Biochemist: What is the starting design, and how does it sit on its target?

The target, a Weissella DNA repair protein or possibly one domain of it: MKTLDVRGLYEQLYNQMGPQRWWPAERWMETIVGSILIQNASAKTIDPVIEKVGRETGFDPQVLIGLSQEELEQLIFEAGLYRSKAKYLRASLEFFGQYDFDLAPLQALETAELRKRIRAVNGIGNETADVWLVYIFGRAQFIADSYSRRLMNFLGGPEKLTYEKV

The starting binder: MSEVEELAEKLKSGEMDVNQVDIYLAKKYGDKEEYKKILVAAGKEAGLNQDMIDDLKDSDDFFKRVHQ

Here is the predicted structure of the unmutated complex.
């Protein structure tokens, strides 16, 4: 019998990573905003801006998409490159707005197709797309699966995870 | 190494972010055209995309704040 407990391994990795990856659904908009603001910036510069956005909008998608472009720029001004970042944030809001800010249709996509659609959003590059895939869409199964294979190879295969002899 | 090259390396390495370079140049130069020329050149040398380069060209908010 191979590792009967492959589901248990995924659940163990999920529990270990869950608080950081499975943050409540209302926080996914914060991830969108933060991942855009951090582009060409430091956390020290961006953290106060993220806090400001939270205070002023609650990260509510309806509030954010309702802001004029000028209001969006002023909201994130202190992040720097704010005209570019506001443009990217607008494009991101419009992208998710096409789905009425319901992630379910996007979650139904295969990871490669989802990534392709995310990468097509103006201003969303490889690193930002990977942040979205992991922290918004929970593609931790892909990362955890890759991590599990490395762990299994390191430990000499699935039998070591079940206290089998090495 | 020129100032543009030095600032670009700091941007690439993360030693400085764009806001820090912007503020630094705004304090160092009193002439708006010279400040902006250097800022944009550093951004280009650092490999910022065209949207961000255009943003640098169109913005002088930190320069105005420093020189008020």
């Amino acid at each position: 019998m191979k590792t009967l407990d492959v589901r248990g391994l995924y659940e163990q990795l999920y529990n270990q990573m869950g608080p950081q990856r499975w943050w409540p659904a209302e926080r996914w908009m914060e991830t969108i905003v933060g991942s855009i603001l951090i582009q060409n910036a430091s956390a020290k510069t961006i953290d106060p801006v993220i806090e400001k956005v939270g205070r002023e909008t609650g990260f509510d998608p309806q509030v954010l998409i309702g802001l004029s472009q000028e209001e969006l720029e002023q909201l994130i001004f202190e992040a720097g490159l704010y005209r570019s970042k506001a443009k990217y944030l607008r494009a991101s809001l419009e992208f998710f707005g096409q789905y009425d800010f319901d992630l379910a249709p996007l979650q139904a996509l295969e990871t490669a197709e989802l990534r392709k659609r995310i990468r097509a959003v103006n201003g969303i590059g490889n690193e930002t797309a990977d942040v979205w895939l992991v922290y918004i869409f929970g593609r931790a199964q892909f990362i955890a699966d890759s991590y599990s294979r490395r762990l299994m190879n390191f430990l000499g295969g699935p039998e070591k995870l079940t206290y089998e002899k090495v | 190494m020129s100032e543009v090259e030095e600032l670009a390396e700091k941007l690439k390495s993360g030693e400085m972010d764009v806001n820090q370079v912007d503020i630094y140049l705004a304090k160092k130069y009193g002439d708006k055209e010279e400040y902006k020329k250097i800022l944009v050149a550093a951004g280009k040398e650092a490999g910022l995309n065209q949207d961000m380069i255009d943003d640098l060209k169109d913005s002088d908010d930190f320069f105005k704040r420093v020189h008020q």

Structural biologist: It is a 68-residue minibinder. Its fourth helix lies along target residues Leu81 to Tyr88, its fifth meets target Phe77, and binder Asp17 reaches target Ala41, Ser42 and Thr45. All structures and binding outcomes here are computed estimates, and none has been measured. Each variant is built on the best design so far, the reference, and compared with it.

Biochemist: How would binding shift if the binder took on N19D?

Structural biologist: It is predicted to weaken. Binder Asn19, in helix 2, hydrogen-bonds to the backbone of target Glu78. Aspartate cannot donate that bond and brings negative charge near a glutamate, which may be why no reliable pose emerges.

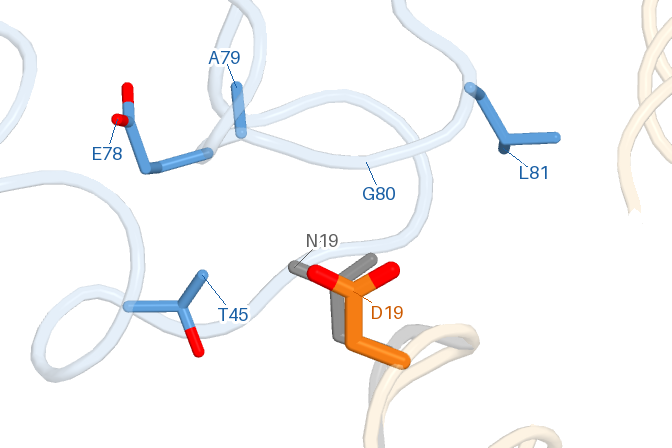
N19D near target Glu78 and Ala79, with the old side chain gray, the new one orange and target residues blue. In every panel, a dashed line is a polar contact in that particular model; some don't hold up in repeat predictions, and the text doesn't count them.

Biochemist: Does M52I/S59K weaken binding?

Structural biologist: Yes, sharply in the prediction, and the binder cannot be placed with confidence. Its Met52, in helix 4, rests against target Asn40 and Leu81, while its loop residue Ser59 only grazes target Tyr82. Branched isoleucine may fit poorly, or lysine may be too long; either swap could be responsible.

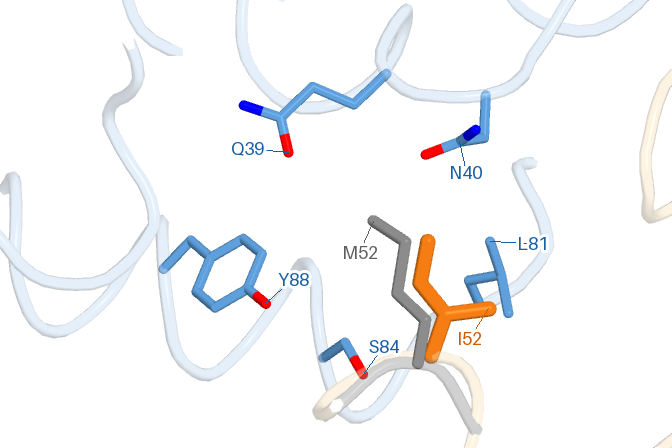
M52I, overlaid on the reference pose, near target Asn40 and Leu81.

Biochemist: True or false: D55N/D58A and the reference bind about equally?

Structural biologist: False; predicted binding is far worse, with no dependable pose. In helix 4, binder Asp55 hydrogen-bonds to the backbone of target Tyr82, Arg83 and Ser84, and to the Ser84 side chain. Its carboxylate probably caps the start of a target helix, which neutral asparagine would do less well. Binder Asp58 bonds to Arg83 through its backbone, which alanine retains, but the swaps cannot be separated.

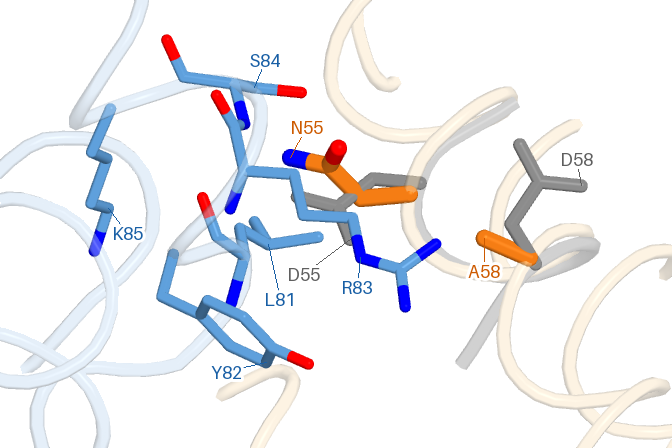
D55N/D58A, overlaid on the reference pose, beside target Tyr82, Arg83 and Ser84.

Biochemist: What would M52T do to binding?

Structural biologist: The prediction is a large loss, without a convincing pose. Threonine is shorter and more polar than methionine, and branches near the backbone. I infer that it cannot reproduce the long, flexible contact with target Asn40 and Leu81.

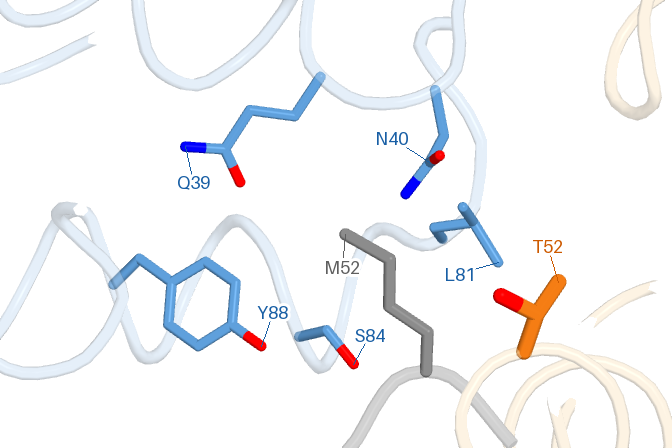
M52T near target Asn40, Leu81 and Ser84.

Biochemist: Is binding weaker with N19A/F62R?

Structural biologist: No, it is predicted to be far stronger, and this becomes the reference. Binder Ala19 gives up the backbone bond and only brushes the target. In helix 5, Phe62 had no steady contact, whereas Arg62 lies against target Phe77 and forms a salt bridge with Glu78. Binder Arg65 now pairs with Glu78 too, Asp17 settles against target Thr45, and Ser59 against Tyr82. Arginine suits an aromatic ring beside an acid, though this variant cannot apportion the credit.

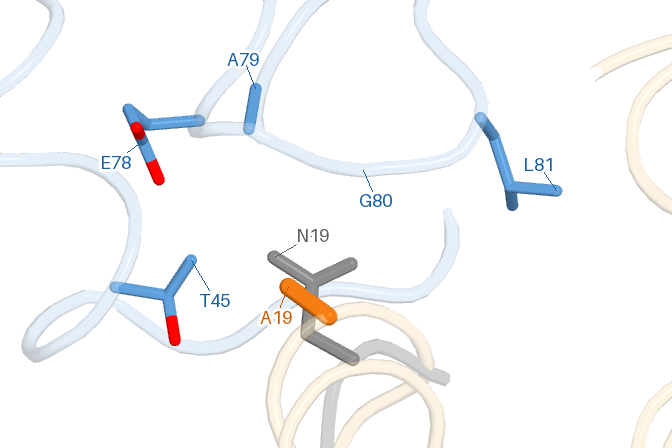
N19A near target Thr45, Glu78, Ala79 and Gly80.

Biochemist: Suppose I claim that D55E binds about as well as this reference.

Structural biologist: The prediction says false: it is much worse, and its placement is uncertain. Glutamate keeps the charge but adds a carbon, probably overshooting the target backbone at Tyr82 to Ser84. Charge alone seems insufficient.

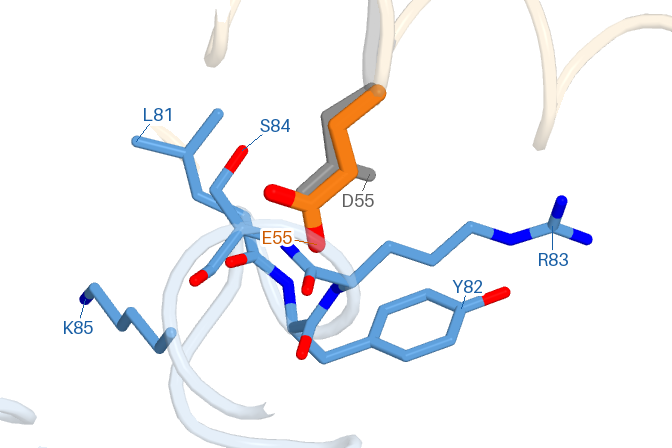
D55E, overlaid on the reference pose, beside target Tyr82, Arg83 and Ser84.

Biochemist: How would binding respond to K64E?

Structural biologist: It is expected to strengthen, so the swap joins the reference. Neither lysine nor glutamate at this helix 5 position touches the target steadily, so contacts do not explain the gain. An effect on overall charge or helix stability is only a guess.

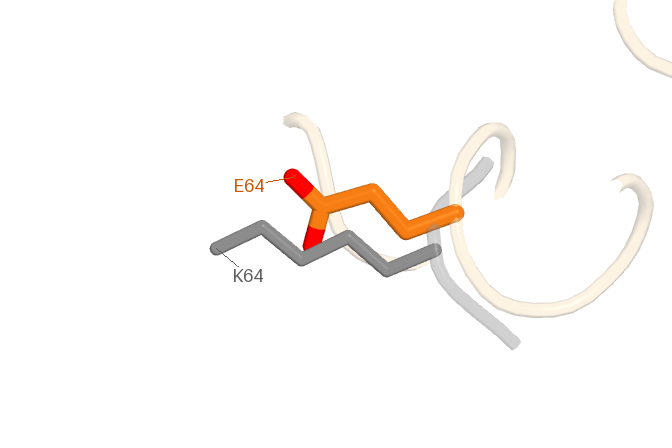
K64E, with no target residue close enough to draw.

Biochemist: Does L11F/N49L weaken binding?

Structural biologist: Yes, greatly, as modelled. Binder position 11, in helix 1, has no steady target contact before or after. Loop residue Asn49 only skims target Tyr88 in the reference, and leucine loses that touch, while binder Ser59 gains a hydrogen bond to Tyr82. These small changes hardly explain the loss; either swap might disturb the binder's own fold.

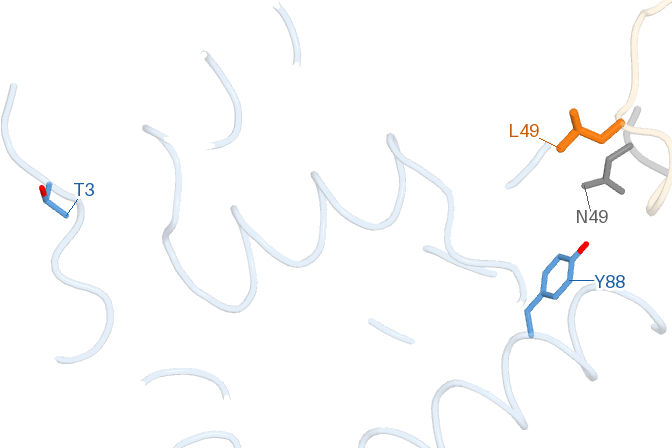
N49L near target Thr3 and Tyr88.

Biochemist: True or false: K57R binds about as well as the reference?

Structural biologist: True, according to the prediction. This helix 4 position makes no lasting target contact with either residue, and the positive charge is preserved. The reference keeps Lys57.

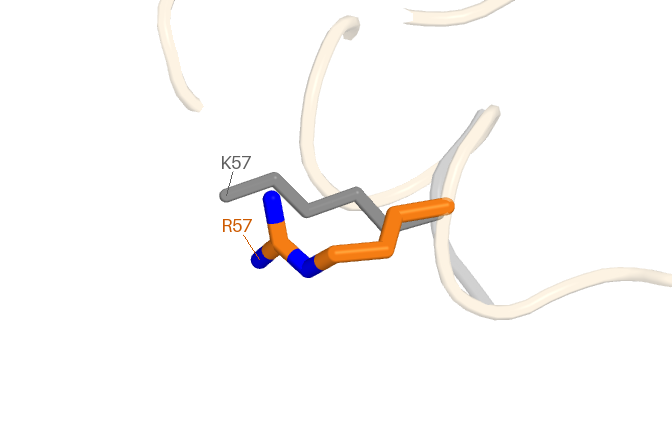
K57R, with no target residue near enough to show.

Biochemist: How would binding shift with R62F?

Structural biologist: It would likely weaken. Phenylalanine touches target Phe77 and Glu78 but cannot form the salt bridge, and binder Arg65 loses a hydrogen bond to target Gln74. This reversal isolates position 62, suggesting that arginine's charge adds something packing alone does not.

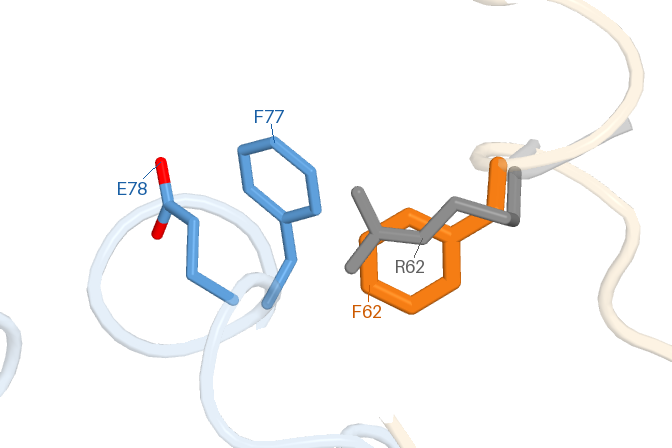
R62F beside target Phe77 and Glu78.

Biochemist: Does D55M weaken binding?

Structural biologist: Yes, the computed loss is large, and no trustworthy pose remains. Methionine might touch target Leu81, as aspartate does, but it is a poor hydrogen-bond acceptor and would presumably leave the neighboring backbone unsatisfied.

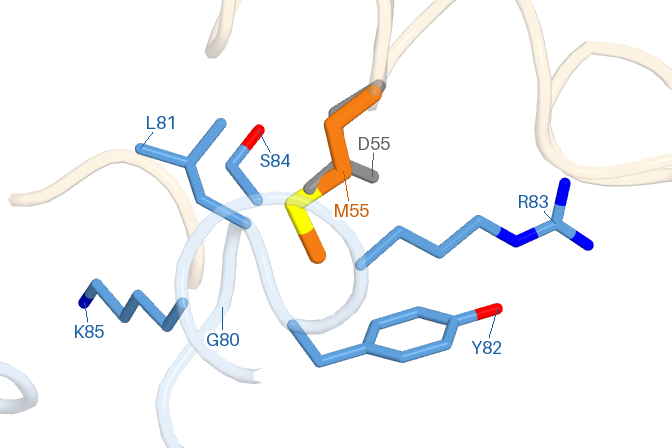
D55M, overlaid on the reference pose, near target Leu81 to Ser84.

Biochemist: My claim is that D51W and the reference bind about equally. True?

Structural biologist: False; it is predicted to bind far worse. Binder Asp51, in helix 4, forms a salt bridge with target Lys87 and hydrogen-bonds to Tyr88 and, through its backbone, Ser84. Tryptophan trades these for packing against Leu81, Ser84 and Tyr88. Binder Asp55 also loses its bond to Tyr82 and its packing with Ser84, and Arg62 its salt bridge, so the bulky ring may unsettle the wider interface.

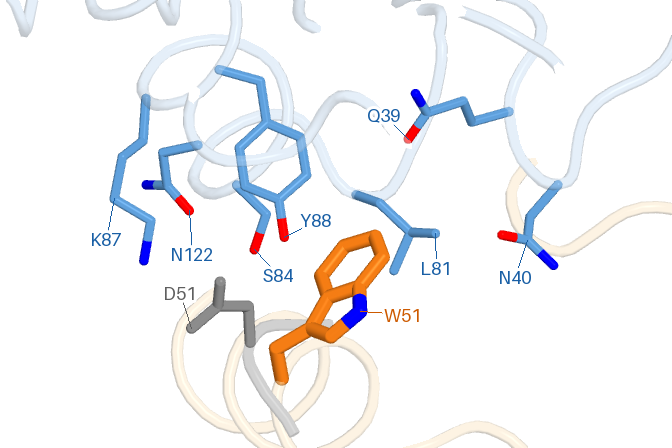
D51W among target Leu81, Ser84, Lys87 and Tyr88.

Biochemist: What would happen to binding with D55R?

Structural biologist: It would probably fall steeply, and no pose is credible. Arginine is long, positive and a hydrogen-bond donor, whereas the target backbone from Tyr82 to Ser84 appears to need a compact acceptor. Target Arg83 may also repel it.

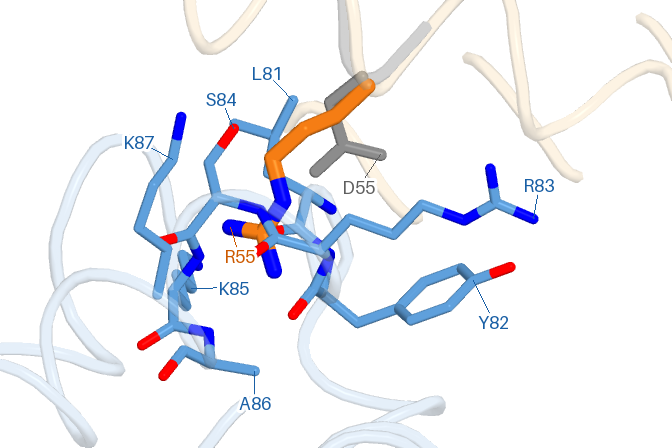
D55R, overlaid on the reference pose, near target Tyr82 to Lys87.

Biochemist: Is binding weaker with D55I/R62I?

Structural biologist: Yes, far weaker in the prediction, with no settled pose. Isoleucine side chains can supply neither Asp55's hydrogen bonds to the target nor Arg62's salt bridge with target Glu78. Other swaps at each position are unfavorable alone, so both may contribute.

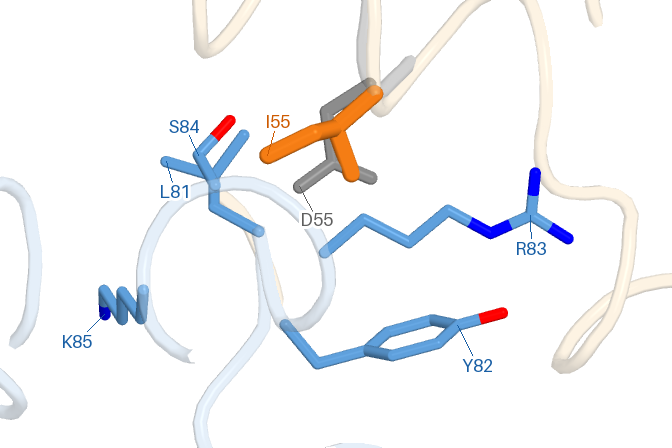
D55I, overlaid on the reference pose, beside target Leu81 to Ser84.

Biochemist: True or false: L48Y/S59G binds about as well as the reference?

Structural biologist: False; modelled binding is much poorer. Both are binder loop positions. Tyr48 still contacts target Asn40, as leucine does, but Gly59 merely grazes Tyr82 and Arg83, where serine rests against Tyr82. Glycine may loosen the loop, or tyrosine may crowd its surroundings; neither is isolated.

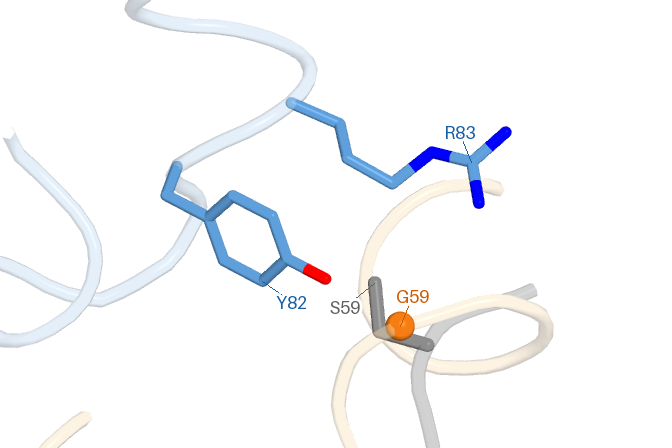
S59G near target Tyr82 and Arg83.

Biochemist: How would binding change with L48A/N49D?

Structural biologist: It is predicted to drop heavily, leaving the pose in doubt. Alanine probably cannot match binder Leu48's reach to target Asn40, and aspartate adds charge where Asn49 lightly touches target Tyr88. Either could be the cause.

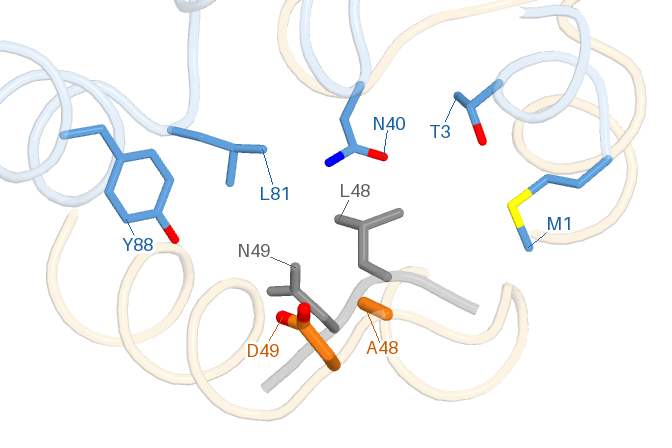
L48A/N49D near target Asn40, Leu81 and Tyr88.

Biochemist: Does Q20K weaken binding?

Structural biologist: Yes, it is expected to. Binder Gln20, in helix 2, only brushes target Lys44 and Thr45, while lysine gains a hydrogen bond to Thr45. That bond does not account for the loss, but repulsion from Lys44 might.

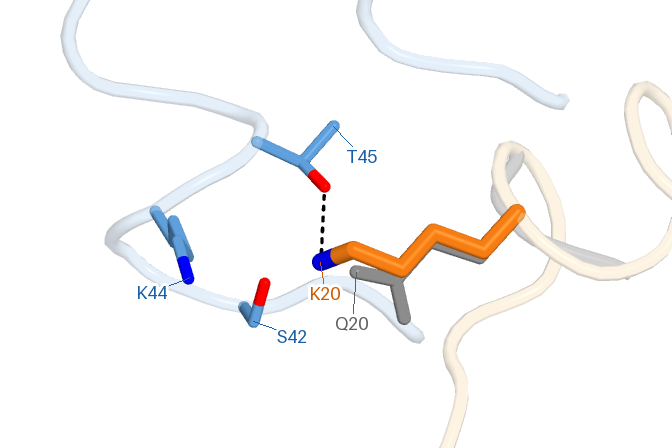
Q20K near target Ser42, Lys44 and Thr45.

Biochemist: I claim S59L and the reference bind about equally. True or false?

Structural biologist: False; the prediction is far worse. Leucine still lies against target Tyr82, but binder Arg62 loses its salt bridge with target Glu78. The larger side chain may shift the loop and the helix that follows it.

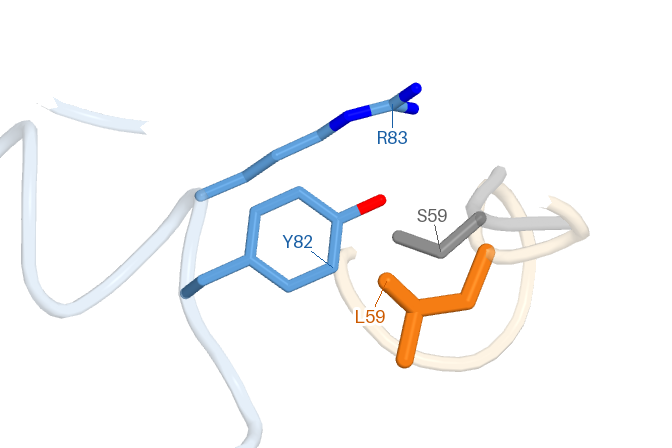
S59L beside target Tyr82 and Arg83.

Biochemist: Which design comes out best overall?

Structural biologist: The one carrying N19A/F62R/K64E. Its modelled interface is confident, and it is predicted to bind far better than the starting design.

Its sequence: MSEVEELAEKLKSGEMDVAQVDIYLAKKYGDKEEYKKILVAAGKEAGLNQDMIDDLKDSDDRFERVHQ

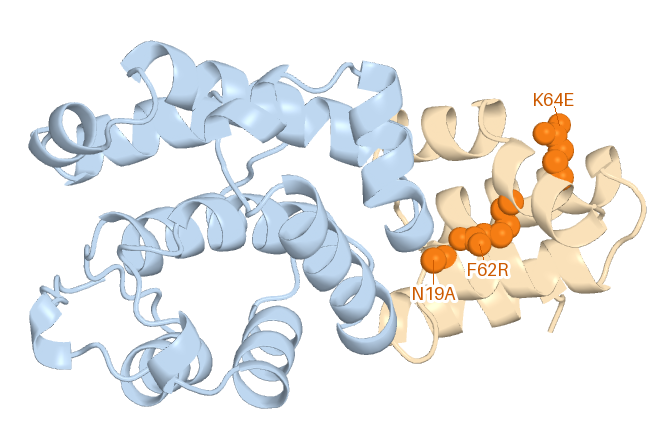
The final complex, with the target pale blue, the binder pale orange and the side chains that differ from the start as orange spheres.

Biochemist: So what does this target want from a binder?

Structural biologist: The predictions favor short acids on helix 4: Asp55 against the target backbone from Tyr82 to Ser84, and Asp51 beside target Lys87 and Tyr88. They favor flexible, nonpolar Met52 against target Asn40 and Leu81, and arginine at binder position 62, which joins Arg65 at target Phe77 and Glu78. Small Ser59 suits target Tyr82.

Binder Asp17 bonds to target Ser42 and Thr45, Val18 and Leu56 cover Leu81, and Asp61 meets Phe77 and Tyr82, though none of these is varied. Leu48, against target Asn40, changes only in paired swaps. Ala19 comes with the improvement without being isolated, and Glu64 helps for reasons the contacts leave open.

The predictions argue against replacing Asp55, even with glutamate, and against tryptophan at 51, threonine at 52, leucine at 59, aspartate at 19 near target Glu78, or lysine at 20 near target Lys44. They favor matching the length and charge of each side chain to its partner over simply adding hydrophobic bulk.